The target was a thiol:disulfide interchange protein from Comamonadaceae.

Target sequence: MNLRRRLLLATCTWGATATMVHAQTRRDDVAGRFKKIEGFDFDKLPLQDAITLVHGNGKRRIAVFSDPRCGHCQRVDKDLKAIGNVTVHVFLYPVLGEESVAKVRNILCSARPAMNWEQWIEKGIDPGAPAGRCDASALQRNAALGKRYDVSGTPTLIFGDGTRVPGAIRAAWIEQLLDAADRPQPTS

Starting nanobody, numbered sequentially along the chain: EVQLVESGGGLVQPGGSLRLSCAASGFTVSGYRMSWVRQAPGKGLEWIGRIFVLGNTFYNPSLESLVTISRDNSKNTLYLQMNSLRAEDTATYYCARATQRSGGGPFEGLDYWGQGTTVTVSS

All structures and binding effects here were computed, and would need experiments to confirm them.

The first variant, Q100Y in CDR3, lowered computed binding. The binder's Gln100 had made a backbone hydrogen bond to target Arg69 and rested against Gly97. With tyrosine, the nanobody could not be placed reliably, perhaps because the ring was too bulky for this spot.

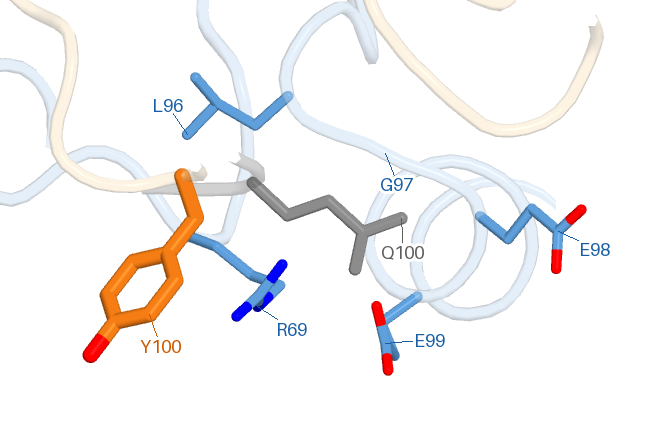
Q100Y laid onto the parent's pose, with the old side chain gray, the new one orange and target residues, including Arg69, Leu96 and Gly97, blue. Only one of the repeated predictions is pictured each time, with dashes for its possible hydrogen bonds; the text counts only contacts that most of the models share.

With F52N in CDR2, computed binding went down. The binder's Phe52 had lain against target Val95 and Ser152. The variant had no dependable pose, but a small polar amide would probably cover the valine less well than an aromatic ring.

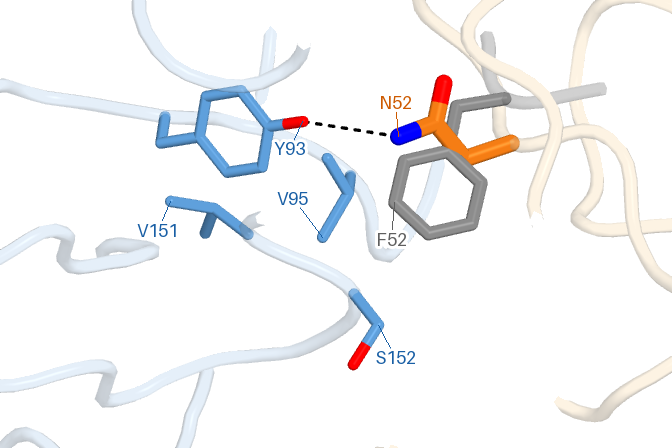
F52N beside target Tyr93, Val95, Val151 and Ser152.

G104F in CDR3 raised computed binding. The binder's Gly104 had made no lasting contact, whereas Phe104, in a shifted pose, met target Gly153, Thr154, Pro166 and Gly167. Glycine and proline in these loops plausibly offered exposed backbone and nonpolar surface for a flat ring. This variant became the parent sequence.

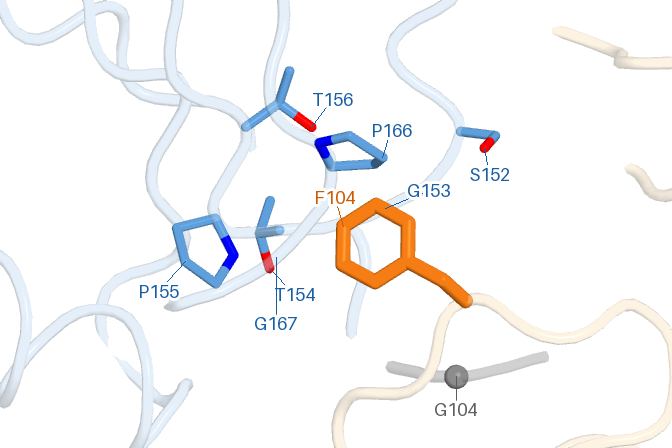
G104F with target Ser152 through Thr156, Pro166 and Gly167.

Computed binding went up with Q100G, which was carried forward. In the parent sequence, Gln100 had hydrogen-bonded to target Arg69 and leaned on Leu96; glycine only grazed Leu96. The contacts did not explain the gain, though glycine may have let CDR3 adopt a more favorable shape.

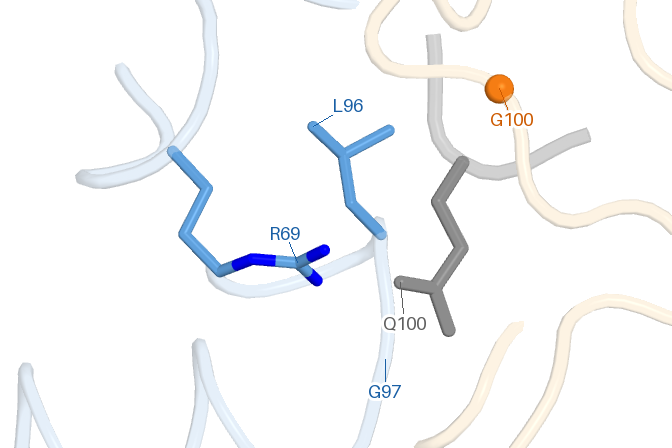
Q100G near target Arg69, Leu96 and Gly97.

The CDR2 replacement N56I increased computed binding and joined the parent sequence. The binder's Asn56 had formed a hydrogen bond with target Tyr93, while isoleucine nestled against both Tyr93 and Ala143, a helix residue. Covering that ring and methyl group with a nonpolar side chain was apparently worth more than the hydrogen bond.

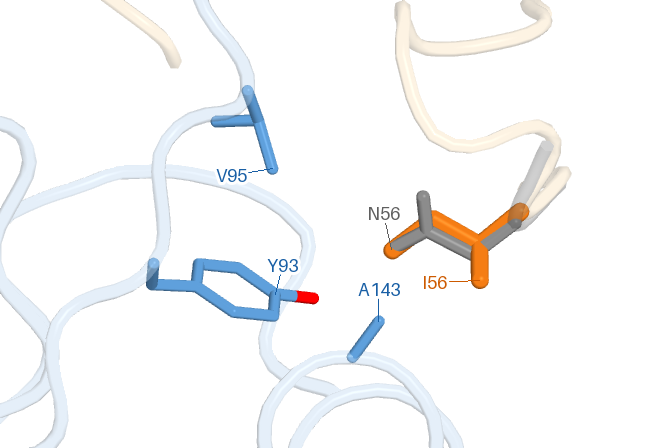
N56I among target Tyr93, Val95 and Ala143.

G100M brought computed binding down. Where the binder's glycine had brushed target Leu96, methionine reached Gly97, but Arg33 in CDR1 lost its contact with target Val95. A long side chain here may have disturbed the neighboring loop.

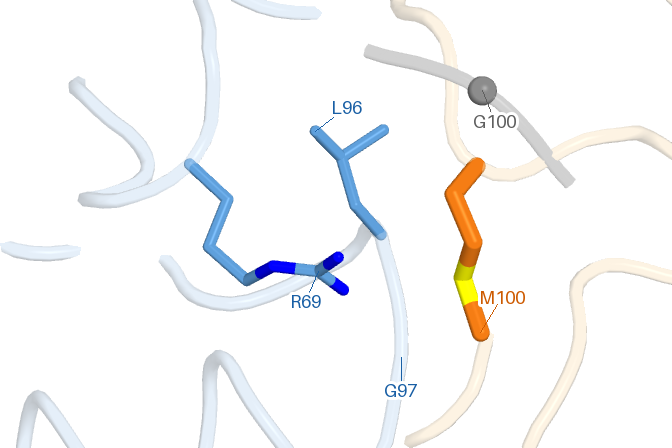
G100M with target Arg69, Leu96 and Gly97.

With F104G, computed binding fell sharply. The binder's ring had covered target Gly153, Thr154, Pro155, Pro166 and Gly167, and glycine kept only a faint touch on Thr154. Binder Leu54 also lost target Ala143. A new hydrogen bond from binder Arg50 to the backbone of target Ser152 evidently did not compensate.

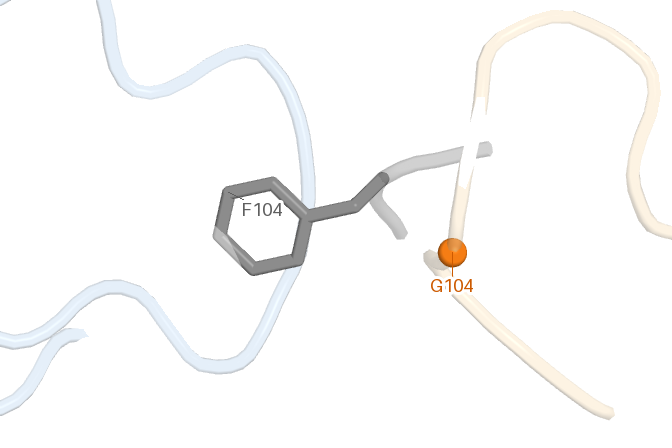
F104G, with the old binder laid onto the new pose and no target residue near enough to draw.

I56P+F104G produced a large drop in computed binding. It removed the isoleucine beside target Tyr93 and Ala143 together with the ring over the Gly153 and Pro166 loops, and no reliable pose emerged. F104G had been very costly alone, so the proline's effect could not be separated.

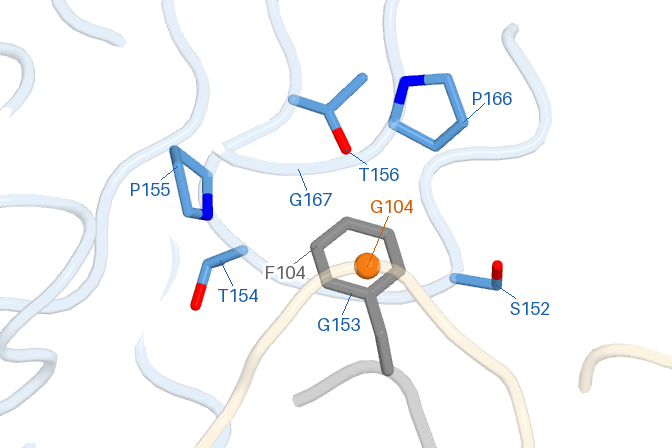
The F104G replacement of I56P+F104G, with target Ser152 through Thr156, Pro166 and Gly167.

I56W sent computed binding far down. The binder's Ile56 had fitted against target Tyr93 and Ala143, while the tryptophan variant's placement was uncertain. Since both residues are hydrophobic, size or shape was the likelier problem, with the indole perhaps too large for the space between loop and helix.

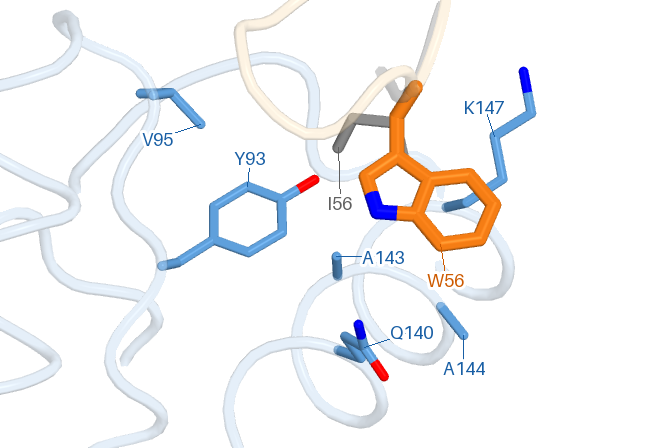
I56W with target Tyr93, Val95, Gln140, Ala143, Ala144 and Lys147.

For L54S+F58L, both in CDR2, computed binding went down steeply. In the parent sequence, Leu54 had sat against target Pro94, Val101 and Ala143, and Phe58 against Lys147, Asp150, Val151 and Ser152. The variant gave no trustworthy pose. Both replacements reduced nonpolar surface, and either or both could have been responsible.

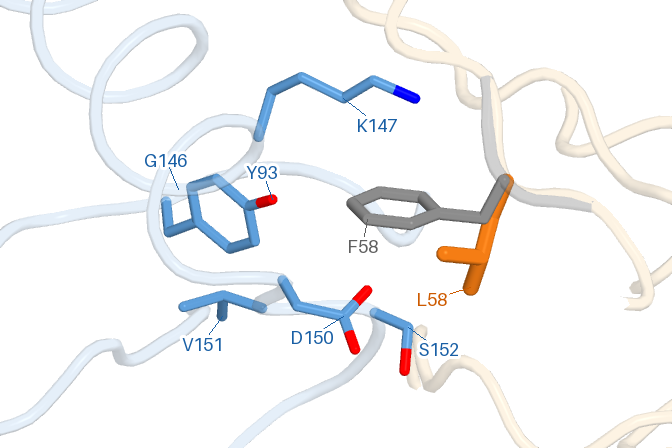
F58L from L54S+F58L, laid onto the parent's pose, with target residues including Lys147, Asp150, Val151 and Ser152.

G31R+F58L greatly reduced computed binding. Gly31 in CDR1 had shared a backbone-to-backbone hydrogen bond with target Glu98, and the variant could not be positioned with confidence. Arginine might have hindered that close approach despite its complementary charge, or leucine might have filled the binder's Phe58 site poorly. F58L was never tried alone, so its share remained unknown.

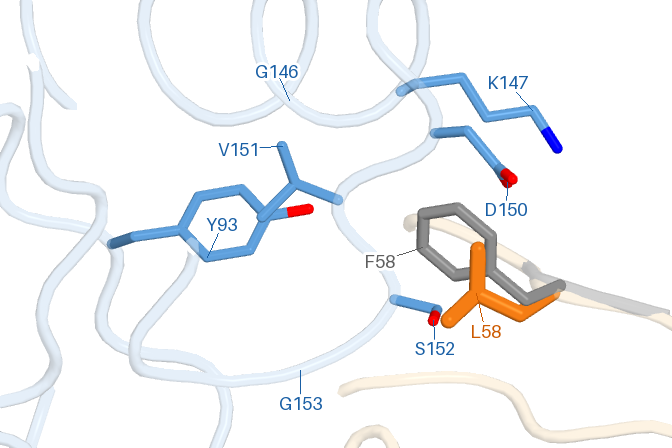
F58L from G31R+F58L, laid onto the parent's pose, with target residues including Lys147 and Asp150 through Gly153.

After G103K in CDR3, computed binding declined. The binder's Gly103 had skimmed target Leu96, Ser152 and Gly153. Lysine found no stable partner, and the adjacent Phe104 lost contact with target Pro155, suggesting that the long charged chain unsettled the ring's seating.

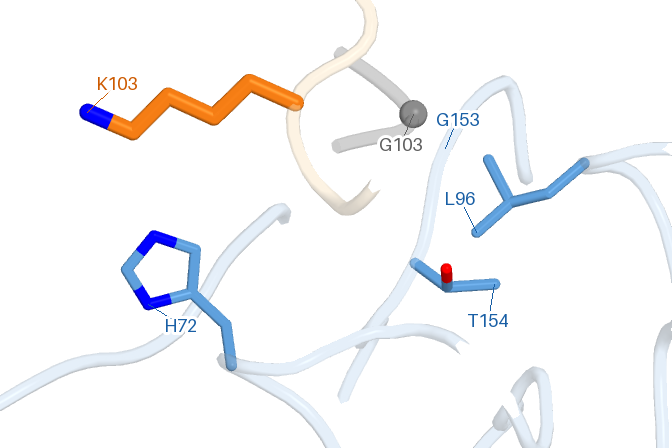
G103K near target His72, Leu96, Gly153 and Thr154.

Computed binding dropped a long way with L54K. The binder's leucine had occupied a nonpolar patch formed by target Pro94, Val101 and Ala143. No convincing pose was found for the variant, probably because burying a charge there would strip away its water without supplying a counter-charge.

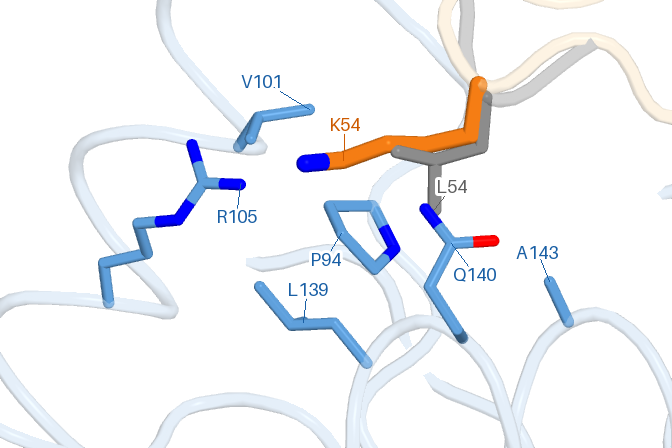
L54K laid onto the parent's pose, with target Pro94, Val101, Arg105, Leu139, Gln140 and Ala143.

G100S lowered computed binding. Serine kept glycine's light touch on target Leu96 and added one on Arg69, while binder Ser102 gained contacts with target Cys70 and Leu96. However, binder Arg33 lost target Val95, and binder Phe104 lost target Pro155. Glycine had now outperformed glutamine, methionine and serine, which suggested that backbone freedom mattered more here than side-chain contact.

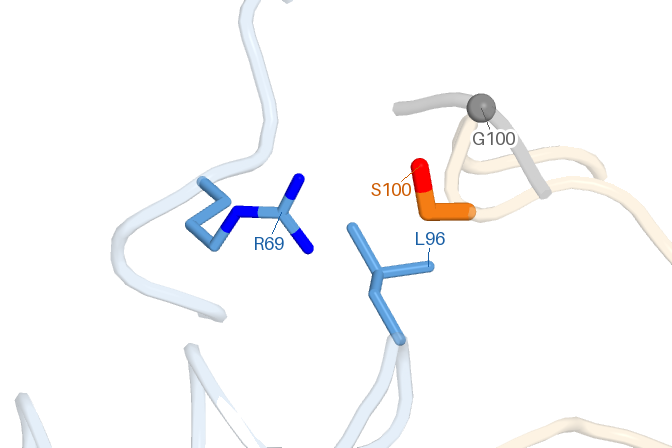
G100S beside target Arg69 and Leu96.

With R101G+F107L in CDR3, computed binding rose, and both replacements entered the parent sequence. The binder's Arg101 had made only glancing contact with target Arg69, Cys70, Gly71 and Leu96, and glycine retained just the last. Neither residue at binder position 107 engaged the target steadily. The pose shifted, with binder Val53 gaining target Val101 and binder Phe104 losing target Pro155. The benefit may have come through loop shape, but neither replacement could be credited alone.

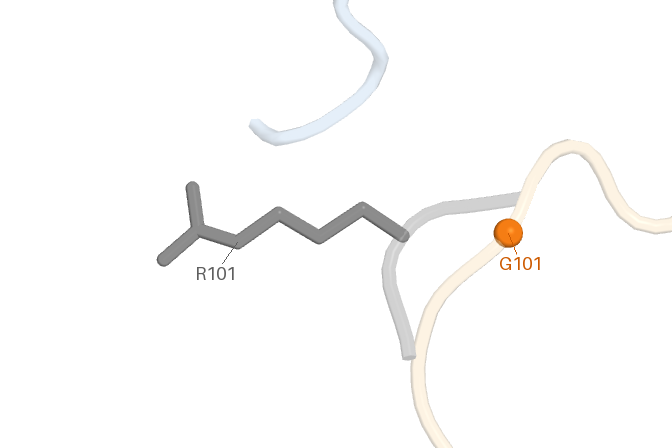
R101G from R101G+F107L, with the old binder laid onto the new pose and no target residue near enough to draw.

G101K+S102D cut computed binding heavily. Lysine, like glycine, only brushed target Leu96. The binder's Ser102 had made a backbone-to-backbone hydrogen bond with target Thr154, whereas aspartate lay against Cys70 instead. The pose moved, and binder Phe104 lost target Ser152. Together the replacements seemed to pull CDR3 out of alignment with that target loop.

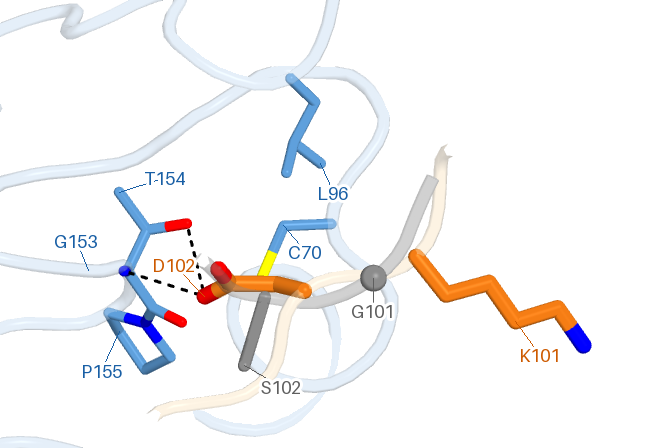
G101K+S102D with target Cys70, Leu96, Gly153, Thr154 and Pro155.

With F52D, computed binding went down by a wide margin. The binder's Phe52 had pressed on target Val95 and Ser152, but aspartate scarcely reached Val95. In the altered pose, binder Val53, Phe58 and Phe104 lost target Val101, Lys147 and Ser152, respectively, although binder Arg50 gained a hydrogen bond to the Ser152 backbone. As with asparagine, a short polar group appeared to be a poor substitute for the ring.

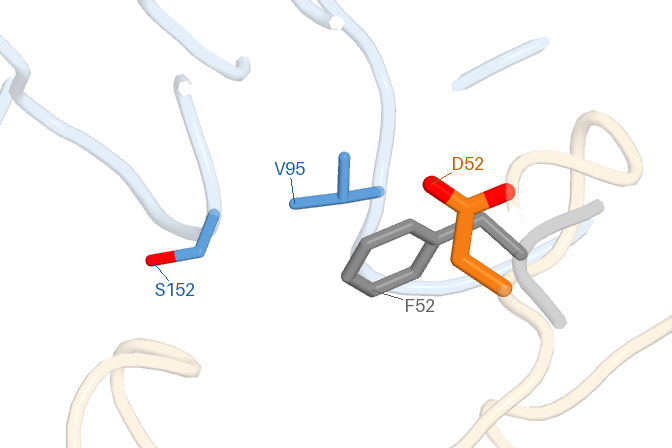
F52D beside target Val95 and Ser152.

The best design overall carried N56I+Q100G+R101G+G104F+F107L. Its computed binding was far above that of the starting nanobody, and its interface was predicted with moderate confidence.

Final sequence: EVQLVESGGGLVQPGGSLRLSCAASGFTVSGYRMSWVRQAPGKGLEWIGRIFVLGITFYNPSLESLVTISRDNSKNTLYLQMNSLRAEDTATYYCARATGGSGFGPLEGLDYWGQGTTVTVSS

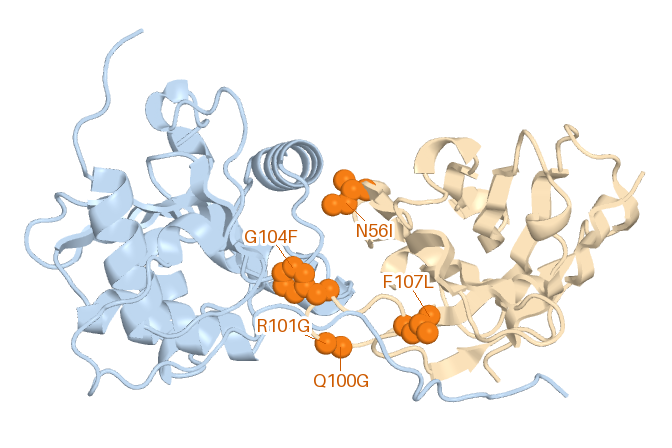
The whole final complex, with the target pale blue, the binder pale orange and side chains that differ from the start as orange spheres.

Against this target, the predictions favored a largely hydrophobic CDR2. They preferred an aromatic ring at binder position 52, over target Val95 and Ser152, and leucine at 54, against target Pro94, Val101, Leu139 and Ala143. At 56 they preferred a medium-sized nonpolar side chain, isoleucine, beside target Tyr93 and Ala143. Binder Val53 and Phe58 extended this surface, though neither was tested alone. Backbone hydrogen bonds joined binder Gly31, Thr57 and Ser102 to target Glu98, Lys147 and Thr154, respectively.

In CDR3, the predictions favored phenylalanine at 104, spanning target Ser152 to Thr154, Pro166 and Gly167. They also favored glycines leading up to it, at 100, 103 and, in combination with Leu107, 101. They disfavored short polar or acidic residues at binder position 52, lysine at 54 or 103, tryptophan at 56, every side chain tried at 100, the lysine and aspartate pair at 101 and 102, and removal of the ring at 104.